Substitutions in a minibinder against a replication initiation protein

The starting design was a 65-residue minibinder that laid its first strand alongside a strand of its target, a replication initiation protein. Every effect on binding described here, like every structure, came from computation and not from experiment.

Target: MISRKAFIDKANQEGFSFNIQIPWWTYNNFKSLVWRKRLSEEQLYQIFLLLCREVEDRQMQAVADKRKYQTGFYVAVCNGREFRFEFAFKKNQELRVYNLFETVNGRKKLTLMDLLDYIMD

Starting design: GKRDIIIRFFVGPDATAEAKQALQGEANEIADELRRYFPNVTITITTRRDDDGVLEIILDIVIED

The two are predicted to dock like this:
Amino acid sequence: MISRKAFIDKANQEGFSFNIQIPWWTYNNFKSLVWRKRLSEEQLYQIFLLLCREVEDRQMQAVADKRKYQTGFYVAVCNGREFRFEFAFKKNQELRVYNLFETVNGRKKLTLMDLLDYIMD
Amino acid sequence: GKRDIIIRFFVGPDATAEAKQALQGEANEIADELRRYFPNVTITITTRRDDDGVLEIILDIVIED
Repeated sequence: MISRKAFIDKANQEGFSFNIQIPWWTYNNFKSLVWRKRLSEEQLYQIFLLLCREVEDRQMQAVADKRKYQTGFYVAVCNGREFRFEFAFKKNQELRVYNLFETVNGRKKLTLMDLLDYIMD
Repeated sequence: GKRDIIIRFFVGPDATAEAKQALQGEANEIADELRRYFPNVTITITTRRDDDGVLEIILDIVIED
């Protein structure tokens, strides 16, 4: 699988209104998804871009409030498989990606500490 | 101080009814947990559906400390 930097650089060339940032531990989950879920690297990339585009469309419909932190969880079906995309909009038009994983019926259990980590700076 | 936080849950139109119910339940549980942890929190939960059929559940959270 290509490097995290190369993946981020490639995604940021797609013309999104935000700059995509993927922490190293999130990218390790991407590698695991390819390996454990038998997705090709190209399939993962296209699913990721689709979800980023869906998020962009929804974010562009909202009026930005500089005092608000925005964290989001998107559950979508891509090619008959259900994925959960976890992200936050940070300062300076940055989309920070916390996770992308395959789900069954949308299920994930967040703890309060996980939630606070996602929504606080 | 005062903090305004928005949490948004999106469920695509092709997701199962179970996924929609699960995310609604998750939003309610988060609200309940935040109310226990932050006694001076105000939480408004709004649900809407856009023209593409995407369900959006919005937690508008105001924490005063």

Binder residues I6, R8, F10 and G12 formed backbone hydrogen bonds with target T71, F73 and V75. The binder's first helix ran from target N105 to L112, L115 and L116. Binder E26 formed a salt bridge with target R84, as did binder D50 and D52 with target R58. Each mutant was built on, and compared with, the incumbent, the best design up to that point.

With F10Y/A15D/D50E, the binder was predicted to hold the target far more loosely. Its F10 had rested against target R58 and Y74, A15 had grazed the surface, and D50 had paired with R58. The mutant could not be placed reliably, and the three effects could not be separated.

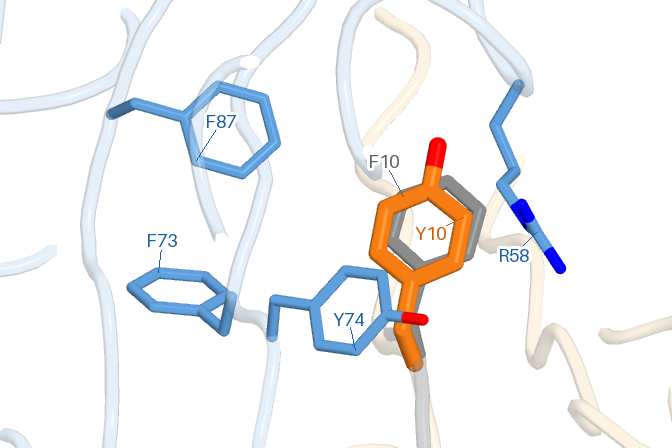
F10Y overlaid on the earlier pose near target R58, F73 and Y74, with the old side chain gray, the new one orange and target residues blue. Only one of the repeated predictions is pictured each time, with dashes for its possible hydrogen bonds; a bond that most other predictions lack is treated as absent in the text.

The G12P mutant was predicted to bind far more weakly and had no dependable pose. Binder G12, in a loop, had formed a backbone hydrogen bond with target V75. Proline lacks an amide hydrogen and restricts the backbone, either of which could have disrupted that pairing.

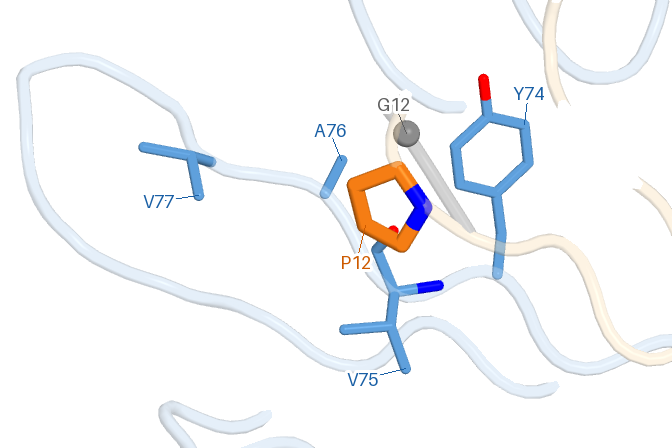
G12P overlaid on the earlier pose beside target Y74, V75, A76 and V77.

With F9Y/D14L/E18A in place, the modelled target was engaged less well. The three binder positions still met target F73, V77 and N105, respectively. Binder E26 gained contact with target L110, while binder F38 lost target L116. No single cause stood out.

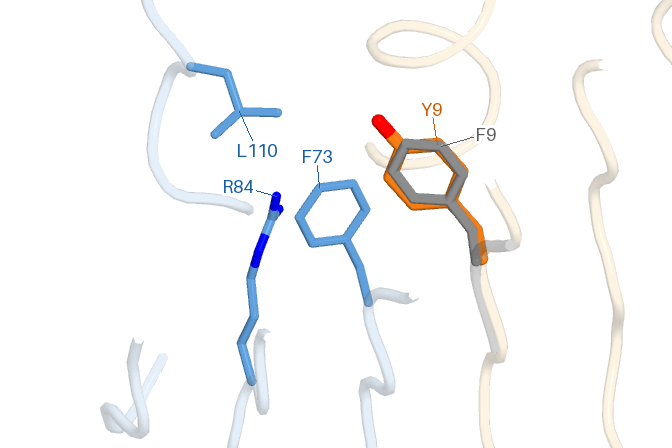
F9Y near target F73, R84 and L110.

Carrying D14V, the binder was expected to bind much less readily, and its placement was uncertain. The loop aspartate had lain against target V77. Valine might seem a natural partner, but aspartate may have suited the loop's shape or exposure to water better.

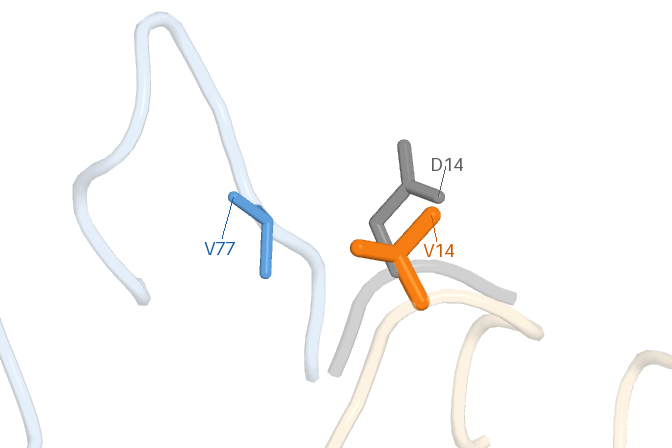
D14V beside target V77.

The R8M/E26Y mutant lost much of its predicted affinity and found no convincing pose. Binder R8 had paired through its backbone with target T71 and F73. Tyrosine could not reproduce the salt bridge from binder E26 to target R84, though the methionine may also have contributed.

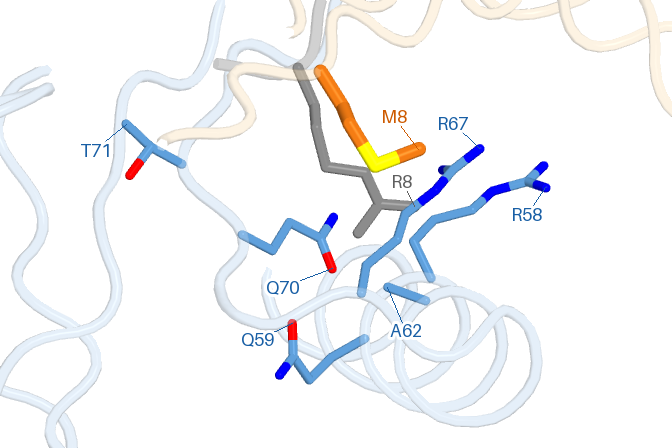
R8M among target R58, Q59, R67, Q70 and T71.

For E18V/A19Q, the model indicated severely impaired binding, with no trustworthy pose. Both original helix residues had touched target N105. Glutamine may have crowded the space alanine filled, or valine may have weakened the helix.

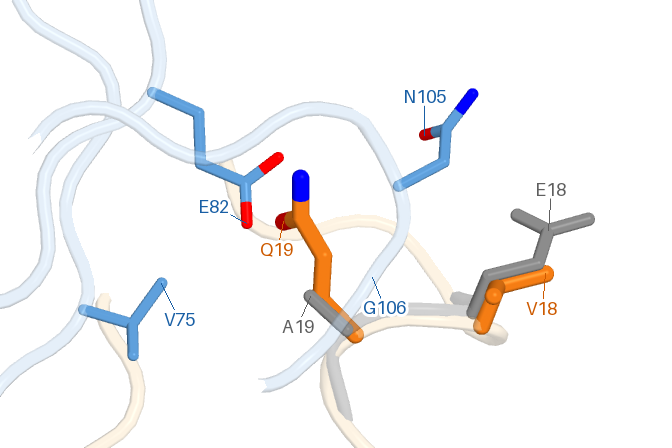
E18V/A19Q near target V75, E82 and N105.

With D14M, the binder was predicted to hold the target more loosely. Methionine still touched target V77, while binder I6 shifted from target K68 to R67, with which binder D60 gained a salt bridge. These contacts did not explain the loss, but every hydrophobic replacement of D14 had appeared in a weaker mutant.

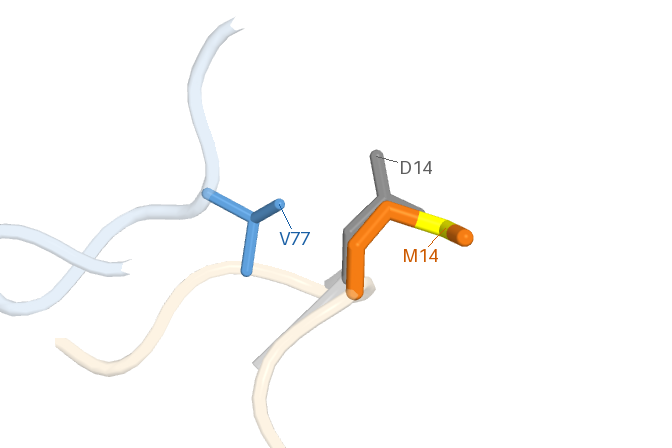
D14M beside target V77.

The L23V mutant was predicted to bind more strongly and became the incumbent. Valine kept leucine's contact with target V75, and neighboring binder A22 now reached target G106. The shorter side chain may have let the helix settle closer.

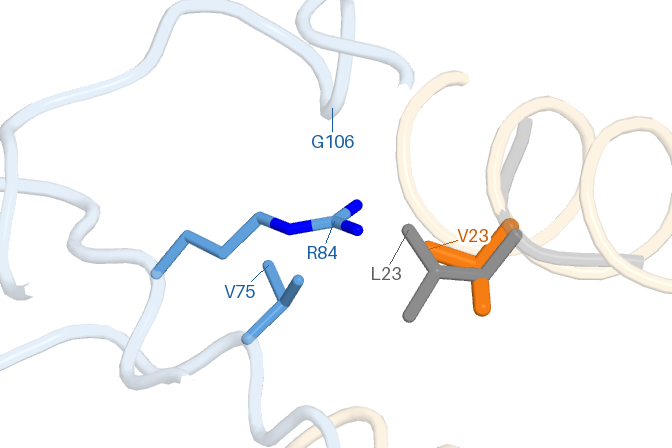
L23V near target V75, R84 and G106.

With D60K in place, the modelled target was engaged far less well. In the incumbent, D60 on the binder's third strand formed a salt bridge with target R67. Lysine made no lasting contact, and binder A22 lost target G106. Placing a positive charge near arginine probably turned attraction into repulsion.

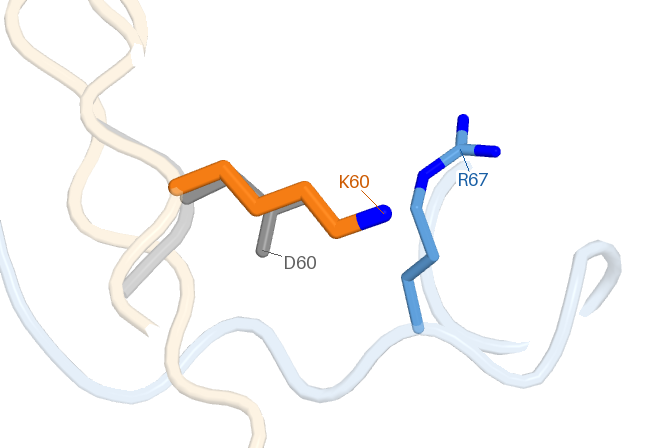
D60K near target R67.

Carrying R8L, the binder was expected to bind much less readily. Leucine preserved the backbone bonds to target T71 and F73 but lost the hydrogen bond that the incumbent's arginine made to target Q59. Together with the earlier methionine mutant, this suggested that the position preferred a polar side chain.

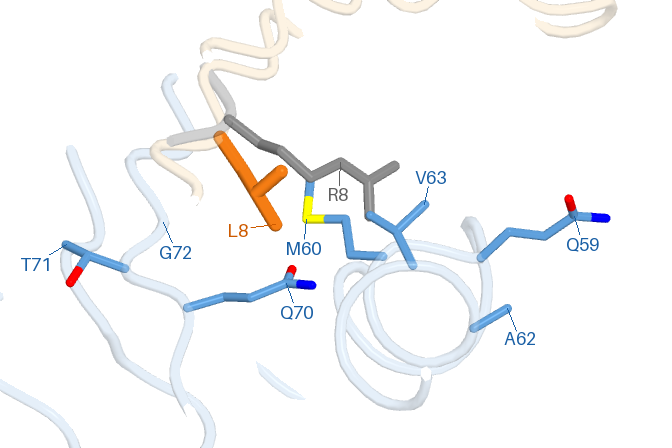
R8L near target Q59, A62, Q70 and T71.

The R3K/R8N/A19T mutant gained predicted affinity and became the incumbent. Binder K3, like the arginine before it, only brushed target M120. Binder N8 kept the strand pairing and exchanged the bond to target Q59 for contact with Y69. Binder T19 retained target N105 and added a hydrogen bond to E82, plausibly because threonine offers a hydroxyl with little bulk. Elsewhere, target R67 gained a salt bridge with binder E56 but also came close to the like-charged binder R48, and binder Y37 lost target L116. No substitution could be credited alone.

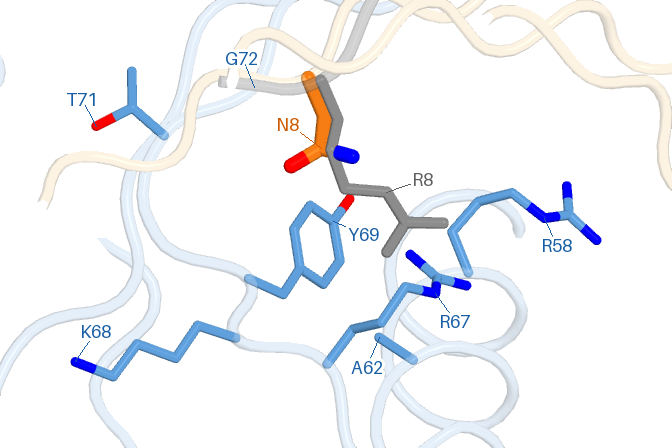
R8N near target R67, K68, Y69 and T71.

For F9M/V11A, the model indicated improved binding, and this mutant took over as incumbent. Binder M9 still lay against target F73, and position 11 still only skimmed target V75. Around them, binder I7 moved from target F73 to T71, while binder V23 reached F73 and T19 reached V75. The two smaller side chains may together have let strand and helix repack.

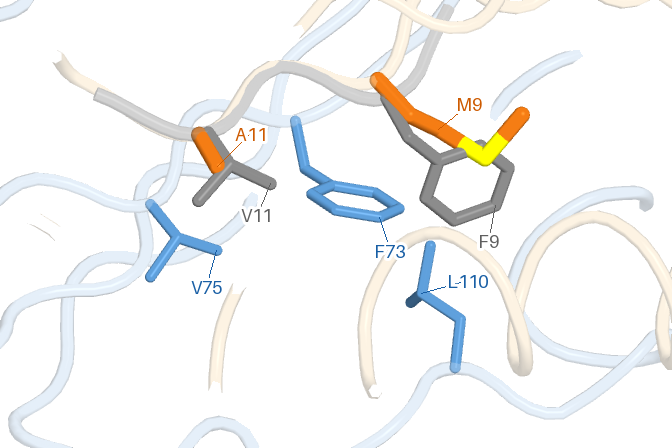
F9M/V11A near target F73, V75 and L110.

With P13K/T19H, the binder was predicted to hold the target far more loosely and could not be positioned reliably. Binder P13 had scarcely met target Y74, whereas T19 had nestled among target V75, E82 and N105, hydrogen bonding to E82. Histidine may have been too bulky there, echoing glutamine, but removing proline could also have loosened the loop.

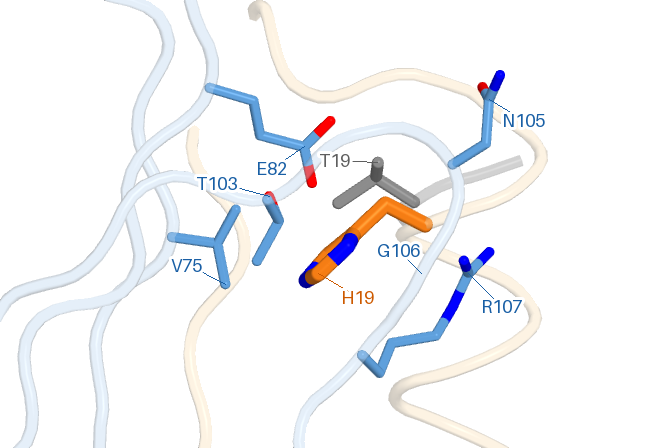
T19H among target V75, E82 and N105.

The I6V mutant was predicted to bind about as strongly as the incumbent, which stayed in place. Valine kept the backbone bond to target T71, lost the one to Y69, and gained contact with K68 and a backbone-mediated bond to Q70. Both side chains favor strands, which may explain the tolerance.

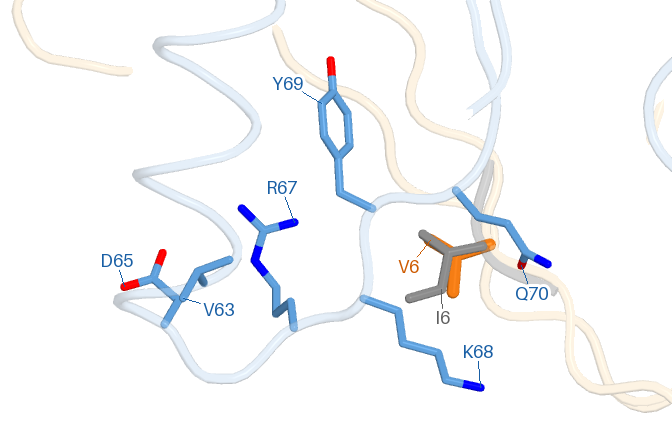
I6V near target K68, Y69 and Q70.

With K3A/I5Y in place, the modelled target was engaged less well. Alanine gave up the binder's faint contact with target M120, while tyrosine touched both I119 and M120, where isoleucine had met only I119. The wider contact brought no net benefit, and the reason for the loss was unclear.

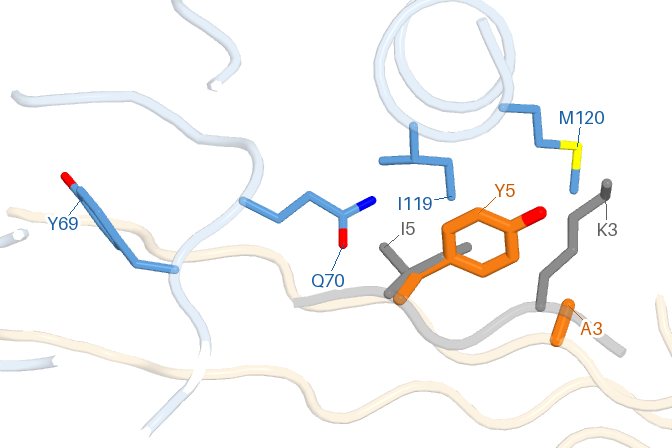
K3A/I5Y near target Y69, Q70, I119 and M120.

Carrying M9E/F10Y/E26K, the binder was expected to bind much less readily, and no credible pose emerged. Binder M9 had lain against target F73, and F10 against R58 and Y74. Binder E26 had touched target F73 and K109, paired with R84 and hydrogen bonded to the backbone of L110. A charge beside the F73 ring and a charge reversal facing R84 were both plausible liabilities, and F10Y again was not tested alone.

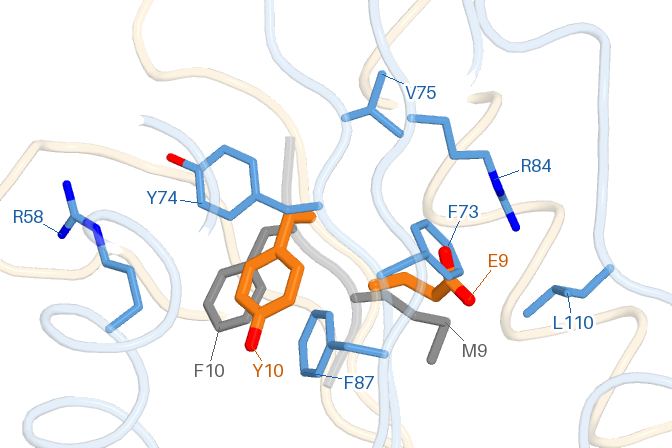
M9E/F10Y overlaid on the earlier pose near target R58, F73, Y74 and R84.

The best design overall was the incumbent established by F9M/V11A, carrying R3K/R8N/F9M/V11A/A19T/L23V. It was predicted to bind far better than the starting design, with a confidently modelled interface.

Final design: GKKDIIINMFAGPDATAETKQAVQGEANEIADELRRYFPNVTITITTRRDDDGVLEIILDIVIED

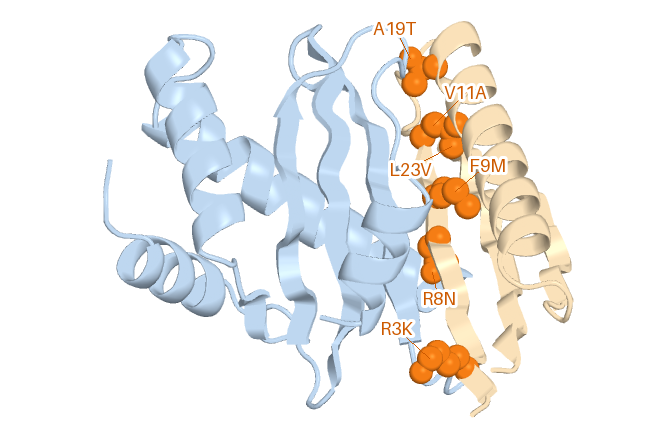
The final complex, with the target pale blue, the binder pale orange and the side chains changed from the start as orange spheres.

For this target, the predictions favored a binder strand paired with target Y69, T71, F73 and V75, ending in glycine rather than proline at binder position 12. Along that strand, they favored isoleucine or valine at 6, a polar residue at 8 (the final asparagine hydrogen bonded to target Q70), and hydrophobic residues at 9 and 10 against target F73 and Y74. Compact side chains appeared to suit binder positions 11, 19 and 23, with threonine at 19 reaching target E82. Binder I5, I30, L34 and Y37 covered the hydrophobic patch of target L112, L115 and I119.

The favored designs also kept acids facing the target's basic residues: binder E26 at R84, E29 at K109, and D50 and D52 at R58. The clearest things to avoid, each predicted to weaken binding on its own, were proline at binder position 12, valine or methionine at 14, leucine at 8 and lysine at 60, near target R67. Larger residues at 19 and replacements of F10 or E26 also looked risky, although they were only seen in combination.